The binder, a nanobody, covers one face of a helix and the loop leading into it on a response regulator receiver domain-containing protein from Hymenobacter. The loop is acidic, while the helix presents a mixture of polar and hydrophobic side chains.

Target sequence: MQLLPTVLLVDDDQTARYLAARLLRPYADRVRVLMAEDGHQALQLLAHYATELVPTLVLLDLQMPVLDGFGFLHAQLGWPPARRAAVRVVIVSSSDIPAEEQRARELGVPMLPKPLTAATLARVLHQQLGEAFQLA

Starting nanobody: QVQLVETGGGLVQPGGSLRLSCTASGFTGRISYMTWYRQAPGKQRELVAVIITSNNSINYTDSVRGRFTISRDNTKNMVYLQMNSLKPEDTAVYYCNVGSNTSWGQGTQVTVSS

The two are predicted to dock like this:
């Protein structure tokens, strides 16, 4: 019995979550989509599903209340290796601040600009979640 | 900081029309999208319509599709909401916002009643 891969969108912006949900609709039969409004909610959701160990892509905004994107990234460094291996993170940000770009590079986390497009989403799904997203 | 000024609200009868306007100023860099929201008393603010500035693609919440039209004037940093066939359930304070900006204007009241 195979569970679907997960895409977790983490963004406090209601419009950003809405737009991402629209882009993800063509994949409704191939991914489970989860939404979080900050890094803390994201950690709670991931903890709730931790034993599944399904491939998970986190699309992570940087500037959020409660726990920001780098706070989320710091917290995941403490996870067991199997859990860390199941979860891939891609930053999706409107920021072009060089210090944030450098910090993401130092952590080895890919970074994409907002807004997501259908083309960019398709590429990141393929790259991060593999052949299940064989797109035309 | 970003300043948002919404205008054009008012009292109309069911079936009526209103055109809302929003002026955004005080931002730096490019605005990635512009959004209209509304908030009825005792309810959470909800998305109504969004326009993406790079390609002008548009999305509406289901309850307004076919009745409301979002548009913008790039030369004036303005966004509009043409509201036709208004219903009592459209009664709310309407807000605009730009990108991920977290500050809000005062909004503009739309009241649909007989």

Numbering runs sequentially along each chain and follows no antibody scheme. All structures and binding outcomes here are computed, and none has been measured.

At the outset, binder Y33 and S100 hydrogen-bond to target D13, while binder T35, Y37, L47 and V50 gather around target T15. Each variant is compared with the parent sequence, meaning the best design so far.

## Variant 1: T35Y

The prediction for T35Y, in CDR1, is sharply reduced binding. The parent's threonine rests against target T15 and hydrogen-bonds to it, whereas the tyrosine variant cannot be placed reliably on the target. The ring is probably too large for this spot, and T35 stays.

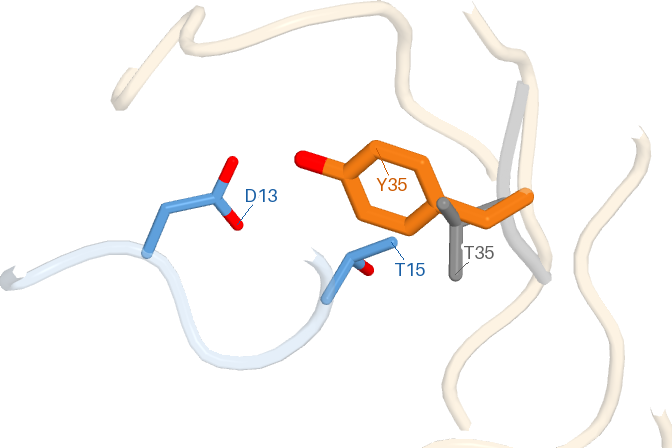
T35Y laid onto the parent's pose, with the old side chain in gray, the new one in orange and target D13 and T15 in blue. Only one of the repeated predictions is pictured each time, with dashes for its possible hydrogen bonds; the description keeps to bonds found in a majority of the models.

## Variant 2: V50L

Modelling V50L, in CDR2, suggests much poorer binding. Valine sits against target T15 and Y18, and with leucine no dependable binding mode emerges. Both are hydrophobic, so the likely problem is shape, with little room for a longer side chain against the helix. V50 is kept.

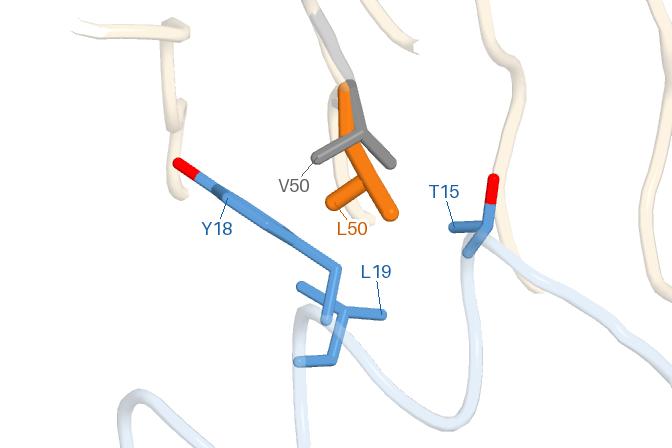
V50L laid onto the parent's pose, beside target T15, Y18 and L19.

## Variant 3: Y33R

With Y33R in CDR1, the binder is predicted to fall far short of the parent sequence. Tyrosine lies across target D13 and T15 and hydrogen-bonds to the aspartate. Arginine might seem a natural partner for D13, but it yields no well-defined complex. Charge apparently cannot substitute for the ring, and the replacement is dropped.

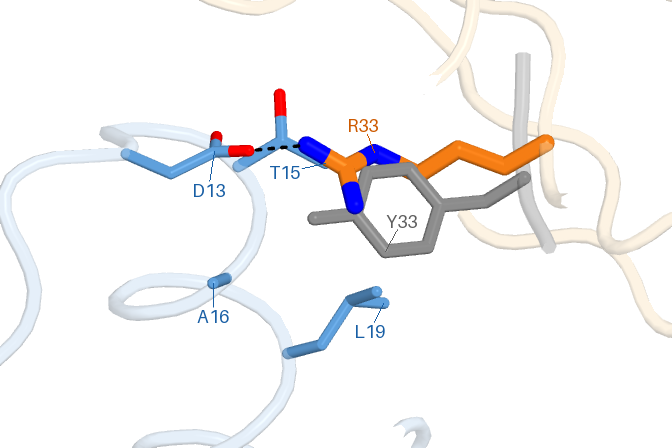
Y33R with target D13, T15, A16 and L19.

## Variant 4: Y33T

If the binder takes on Y33T, its engagement is expected to be severely impaired. Again the bound arrangement is uncertain. Threonine retains a hydroxyl but is probably too short to reach target D13 while covering T15, so tyrosine remains.

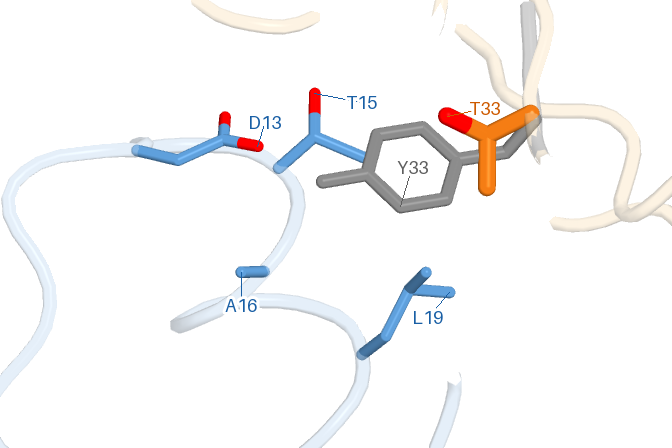
Y33T laid onto the parent's pose, near target D13, T15, A16 and L19.

## Variant 5: T102R

T102R, in CDR3, brings a predicted gain in affinity. Threonine only grazes target D12, whereas arginine forms a salt bridge with it and hydrogen-bonds to the backbone of target Q63. Its length and positive charge seem well suited to spanning these two loops. This variant becomes the parent sequence.

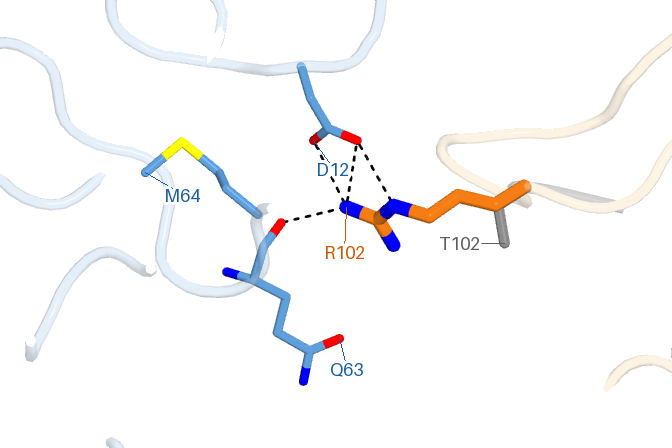
T102R with target D12, Q63 and M64.

## Variant 6: S32L+Y33H+R102Y

In silico, the affinity of S32L+Y33H+R102Y declines relative to the parent sequence. In CDR1, L32 makes only glancing contact, much as serine does. H33 keeps the hydrogen bond to target D13 and the contact with T15, but no longer packs against D13 or L19. Y102 hydrogen-bonds to target D12 and leans on D12 and P65, giving up the salt bridge and the Q63 bond.

Elsewhere, binder S100 switches from target D13 to D12, and binder N59 trades contact with target Y18 for L19. The smaller ring and lost charge are plausible costs, but the three replacements cannot be judged separately. None is carried forward.

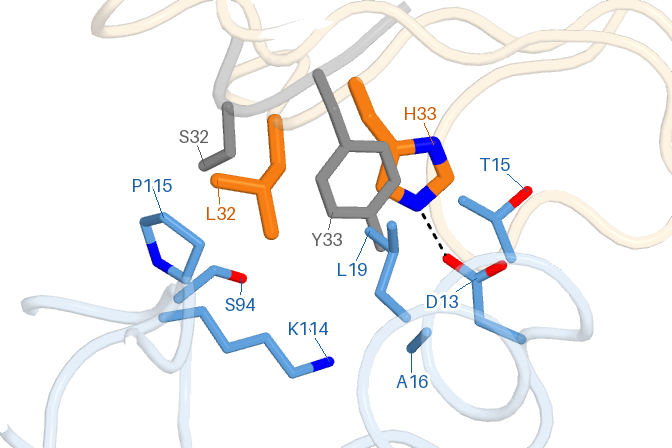
Y33H and S32L with target D13, T15, A16, L19, S94, K114 and P115.

## Variant 7: S32I

The prediction for S32I is enhanced binding. Serine merely brushes target K114 and P115, while isoleucine settles against both and against S94. The proline ring and the aliphatic stretch of the lysine probably offer a small hydrophobic ledge. I32 joins R102 in the parent sequence.

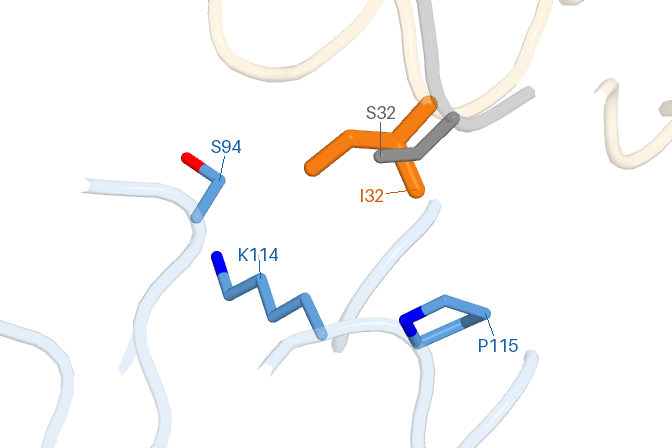
S32I with target S94, K114 and P115.

## Variant 8: N59D

Modelling N59D, in CDR2, suggests essentially unchanged binding. The parent's asparagine contacts target Y18 and R22 and hydrogen-bonds to R22. Aspartate keeps the Y18 contact, adds a hydrogen bond there and makes a salt bridge with R22. The cost of desolvating the carboxylate may cancel that benefit. N59 stays.

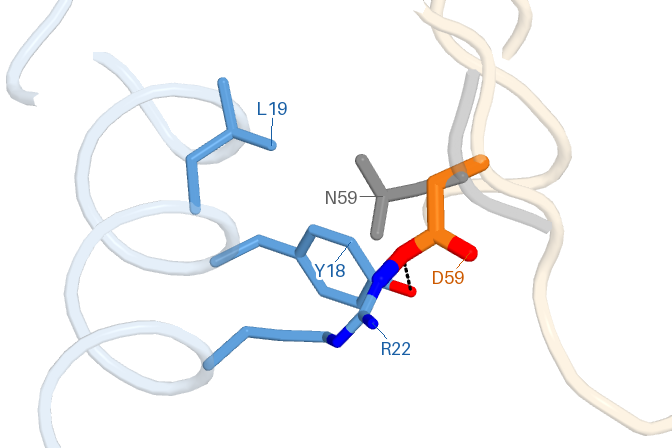
N59D with target Y18, L19 and R22.

## Variant 9: S57Q

With S57Q in CDR2, the binder is predicted to roughly match the parent sequence. Neither serine nor glutamine makes a persistent contact with the target, which probably explains the indifference. Serine is retained.

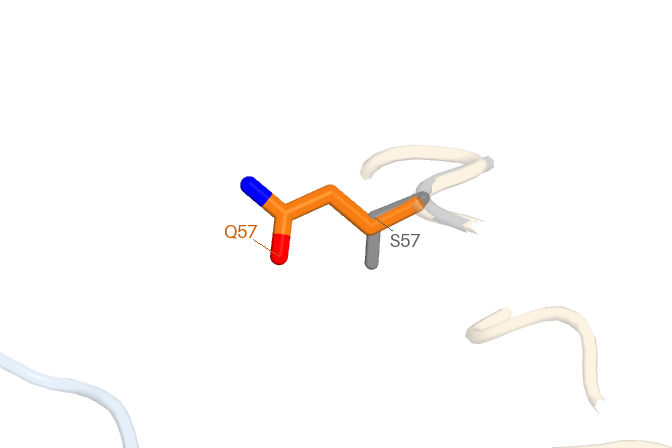
S57Q, with no target residue close enough to be drawn.

## Variant 10: Y33W+G99S+S100H

If the binder takes on Y33W+G99S+S100H, its engagement is expected to be enhanced. Tryptophan preserves the hydrogen bond to target D13 and the packing against D13, T15 and L19, and its broader ring also reaches A16 and K114. In CDR3, S99 only skims target D13, as glycine does. H100 stays against D13, with a backbone hydrogen bond, and adds both packing and a hydrogen bond to target K114.

The two rings appear to link the acidic loop with the K114 loop, although no single replacement can be given the credit. All three enter the parent sequence.

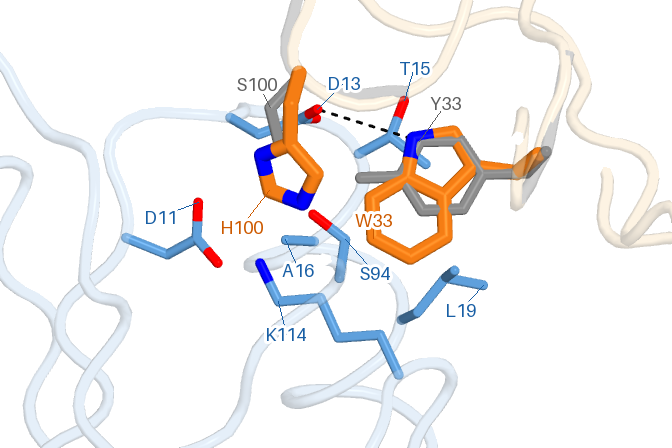
Y33W and S100H with target D11, D13, T15, A16, L19, S94 and K114.

## Variant 11: T35P+N59Y+R102W

T35P+N59Y+R102W brings a large predicted loss of affinity. In the parent, T35 hydrogen-bonds to target T15, N59 to target R22, and R102 engages target D12 and Q63. The variant has no trustworthy placement, so its contacts are unknown. Proline removes a hydroxyl and may distort the backbone, tyrosine adds bulk, and tryptophan removes a charge. Any of these could be responsible, and all are discarded.

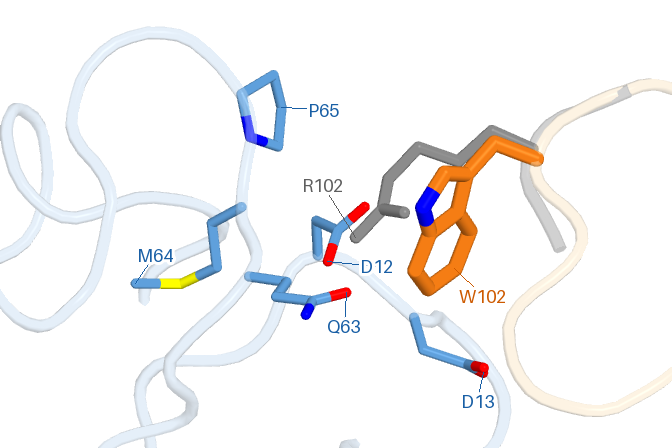
R102W laid onto the parent's pose, near target D12, D13, Q63, M64 and P65.

## Variant 12: I32S

The computed affinity of I32S declines relative to the parent sequence. Isoleucine's packing against target K114 and P115 gives way to faint contact with S94 and K114. This single reversion indicates that the hydrophobic side chain still matters with W33 and H100 present, so I32 stays.

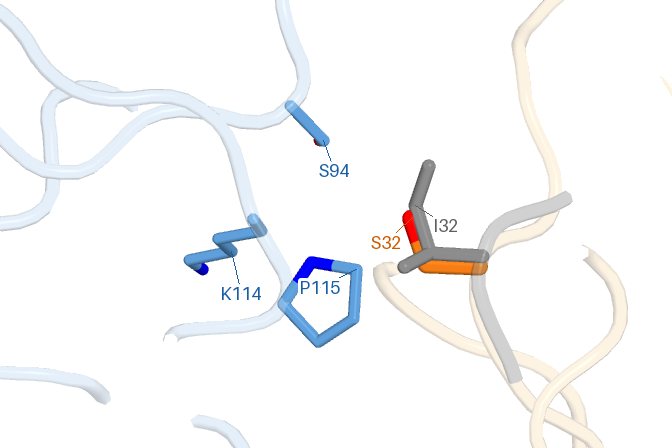
I32S with target S94, K114 and P115.

## Variant 13: W33Y+H100S+R102T

The prediction for W33Y+H100S+R102T is reduced binding. Y33 loses contact with target A16 and K114, S100 retains only a backbone hydrogen bond to target D13, and T102 hardly reaches target D12, forfeiting the salt bridge and the Q63 bond. This supports the value of W33, H100 and R102 as a group without dividing it among them. The parent keeps all three.

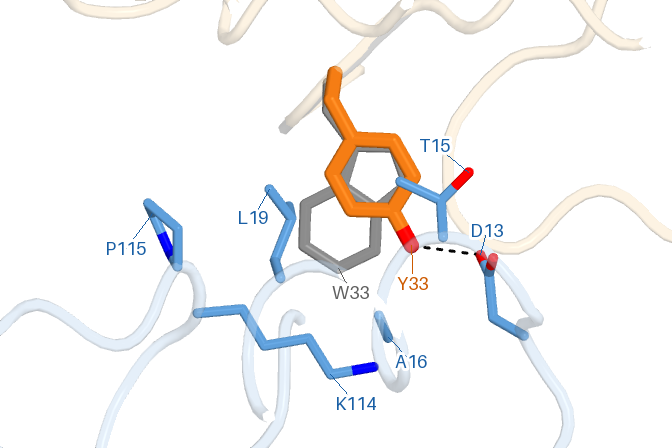
W33Y with target D13, T15, A16, L19, K114 and P115.

## Variant 14: I52P

Modelling I52P, in CDR2, suggests poorer binding. Isoleucine, which meets target L19 in the starting design, now rests on target P115, and proline makes no lasting contact. The lost packing may explain the decline, and proline could also disturb the CDR2 backbone. I52 is retained.

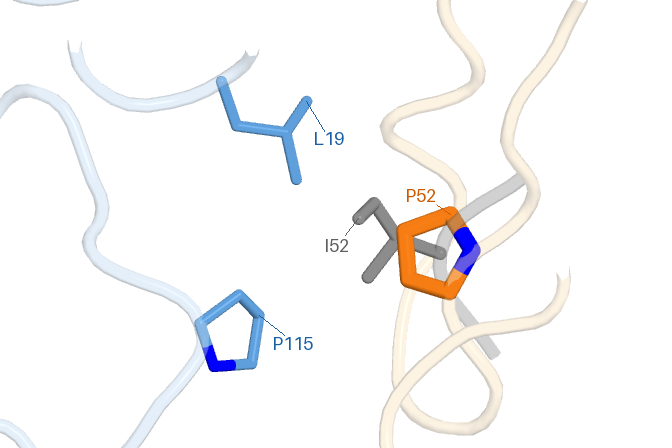
I52P with target L19 and P115.

## Variant 15: I32V

With I32V in place, the binder is predicted to be about level with the parent sequence. Valine fits against target K114 and P115 as isoleucine does, and also meets S94. A beta-branched hydrophobic side chain seems sufficient. Serine and leucine both make only marginal contact here, though leucine appears only alongside other replacements. I32 remains.

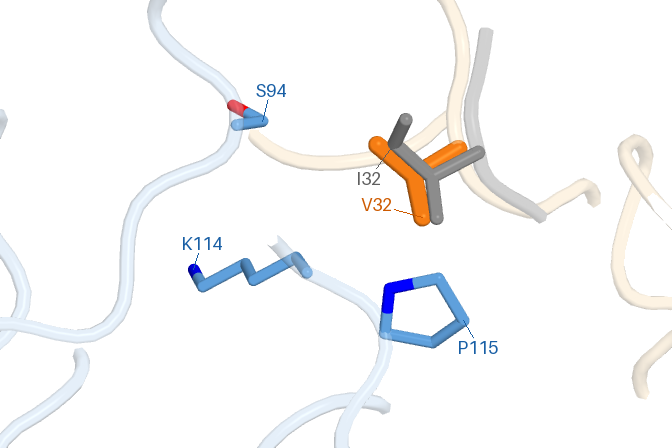
I32V with target S94, K114 and P115.

## The final design

The best design is variant 10, which carries S32I+Y33W+G99S+S100H+T102R relative to the start. It is predicted to bind far better than the starting nanobody, and its interface is modelled with confidence.

Final sequence: QVQLVETGGGLVQPGGSLRLSCTASGFTGRIIWMTWYRQAPGKQRELVAVIITSNNSINYTDSVRGRFTISRDNTKNMVYLQMNSLKPEDTAVYYCNVSHNRSWGQGTQVTVSS

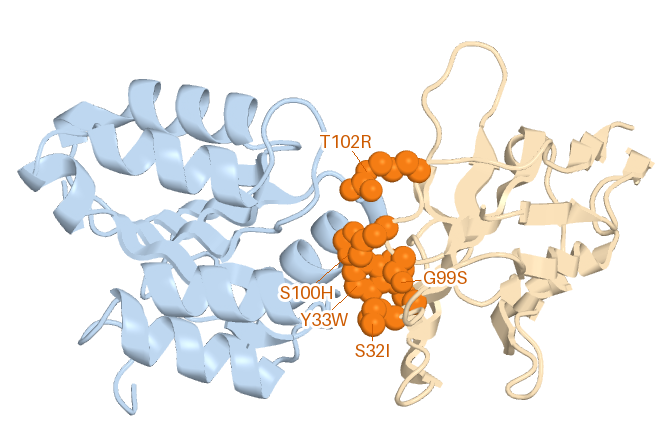
The whole final complex, with the target in pale blue, the binder in pale orange and the side chains that differ from the start as orange spheres.

## What this target wants from a binder

At the centre, the predictions favor a large aromatic hydrogen-bond donor at binder position 33, bonding to target D13 and covering the start of the helix. Around target T15 and Y18, they favor retaining the compact binder residues T35 and V50. Framework residues Y37, R45, L47 and Y60 also contact the helix, but no variant tests them.

At the loops, they favor a long, positive side chain at binder position 102 for target D12 and the Q63 backbone, and isoleucine or valine at 32 for target K114 and P115. Binder I52 is worth keeping beside P115, and binder H100 adds contact with K114, though it is favored only as part of a combination.

Glutamine at binder position 57 and aspartate at 59 are tolerated without predicted benefit. The replacements to avoid, by these predictions, are bulkier side chains at 35 or 50, arginine or threonine at 33, serine at 32 and proline at 52.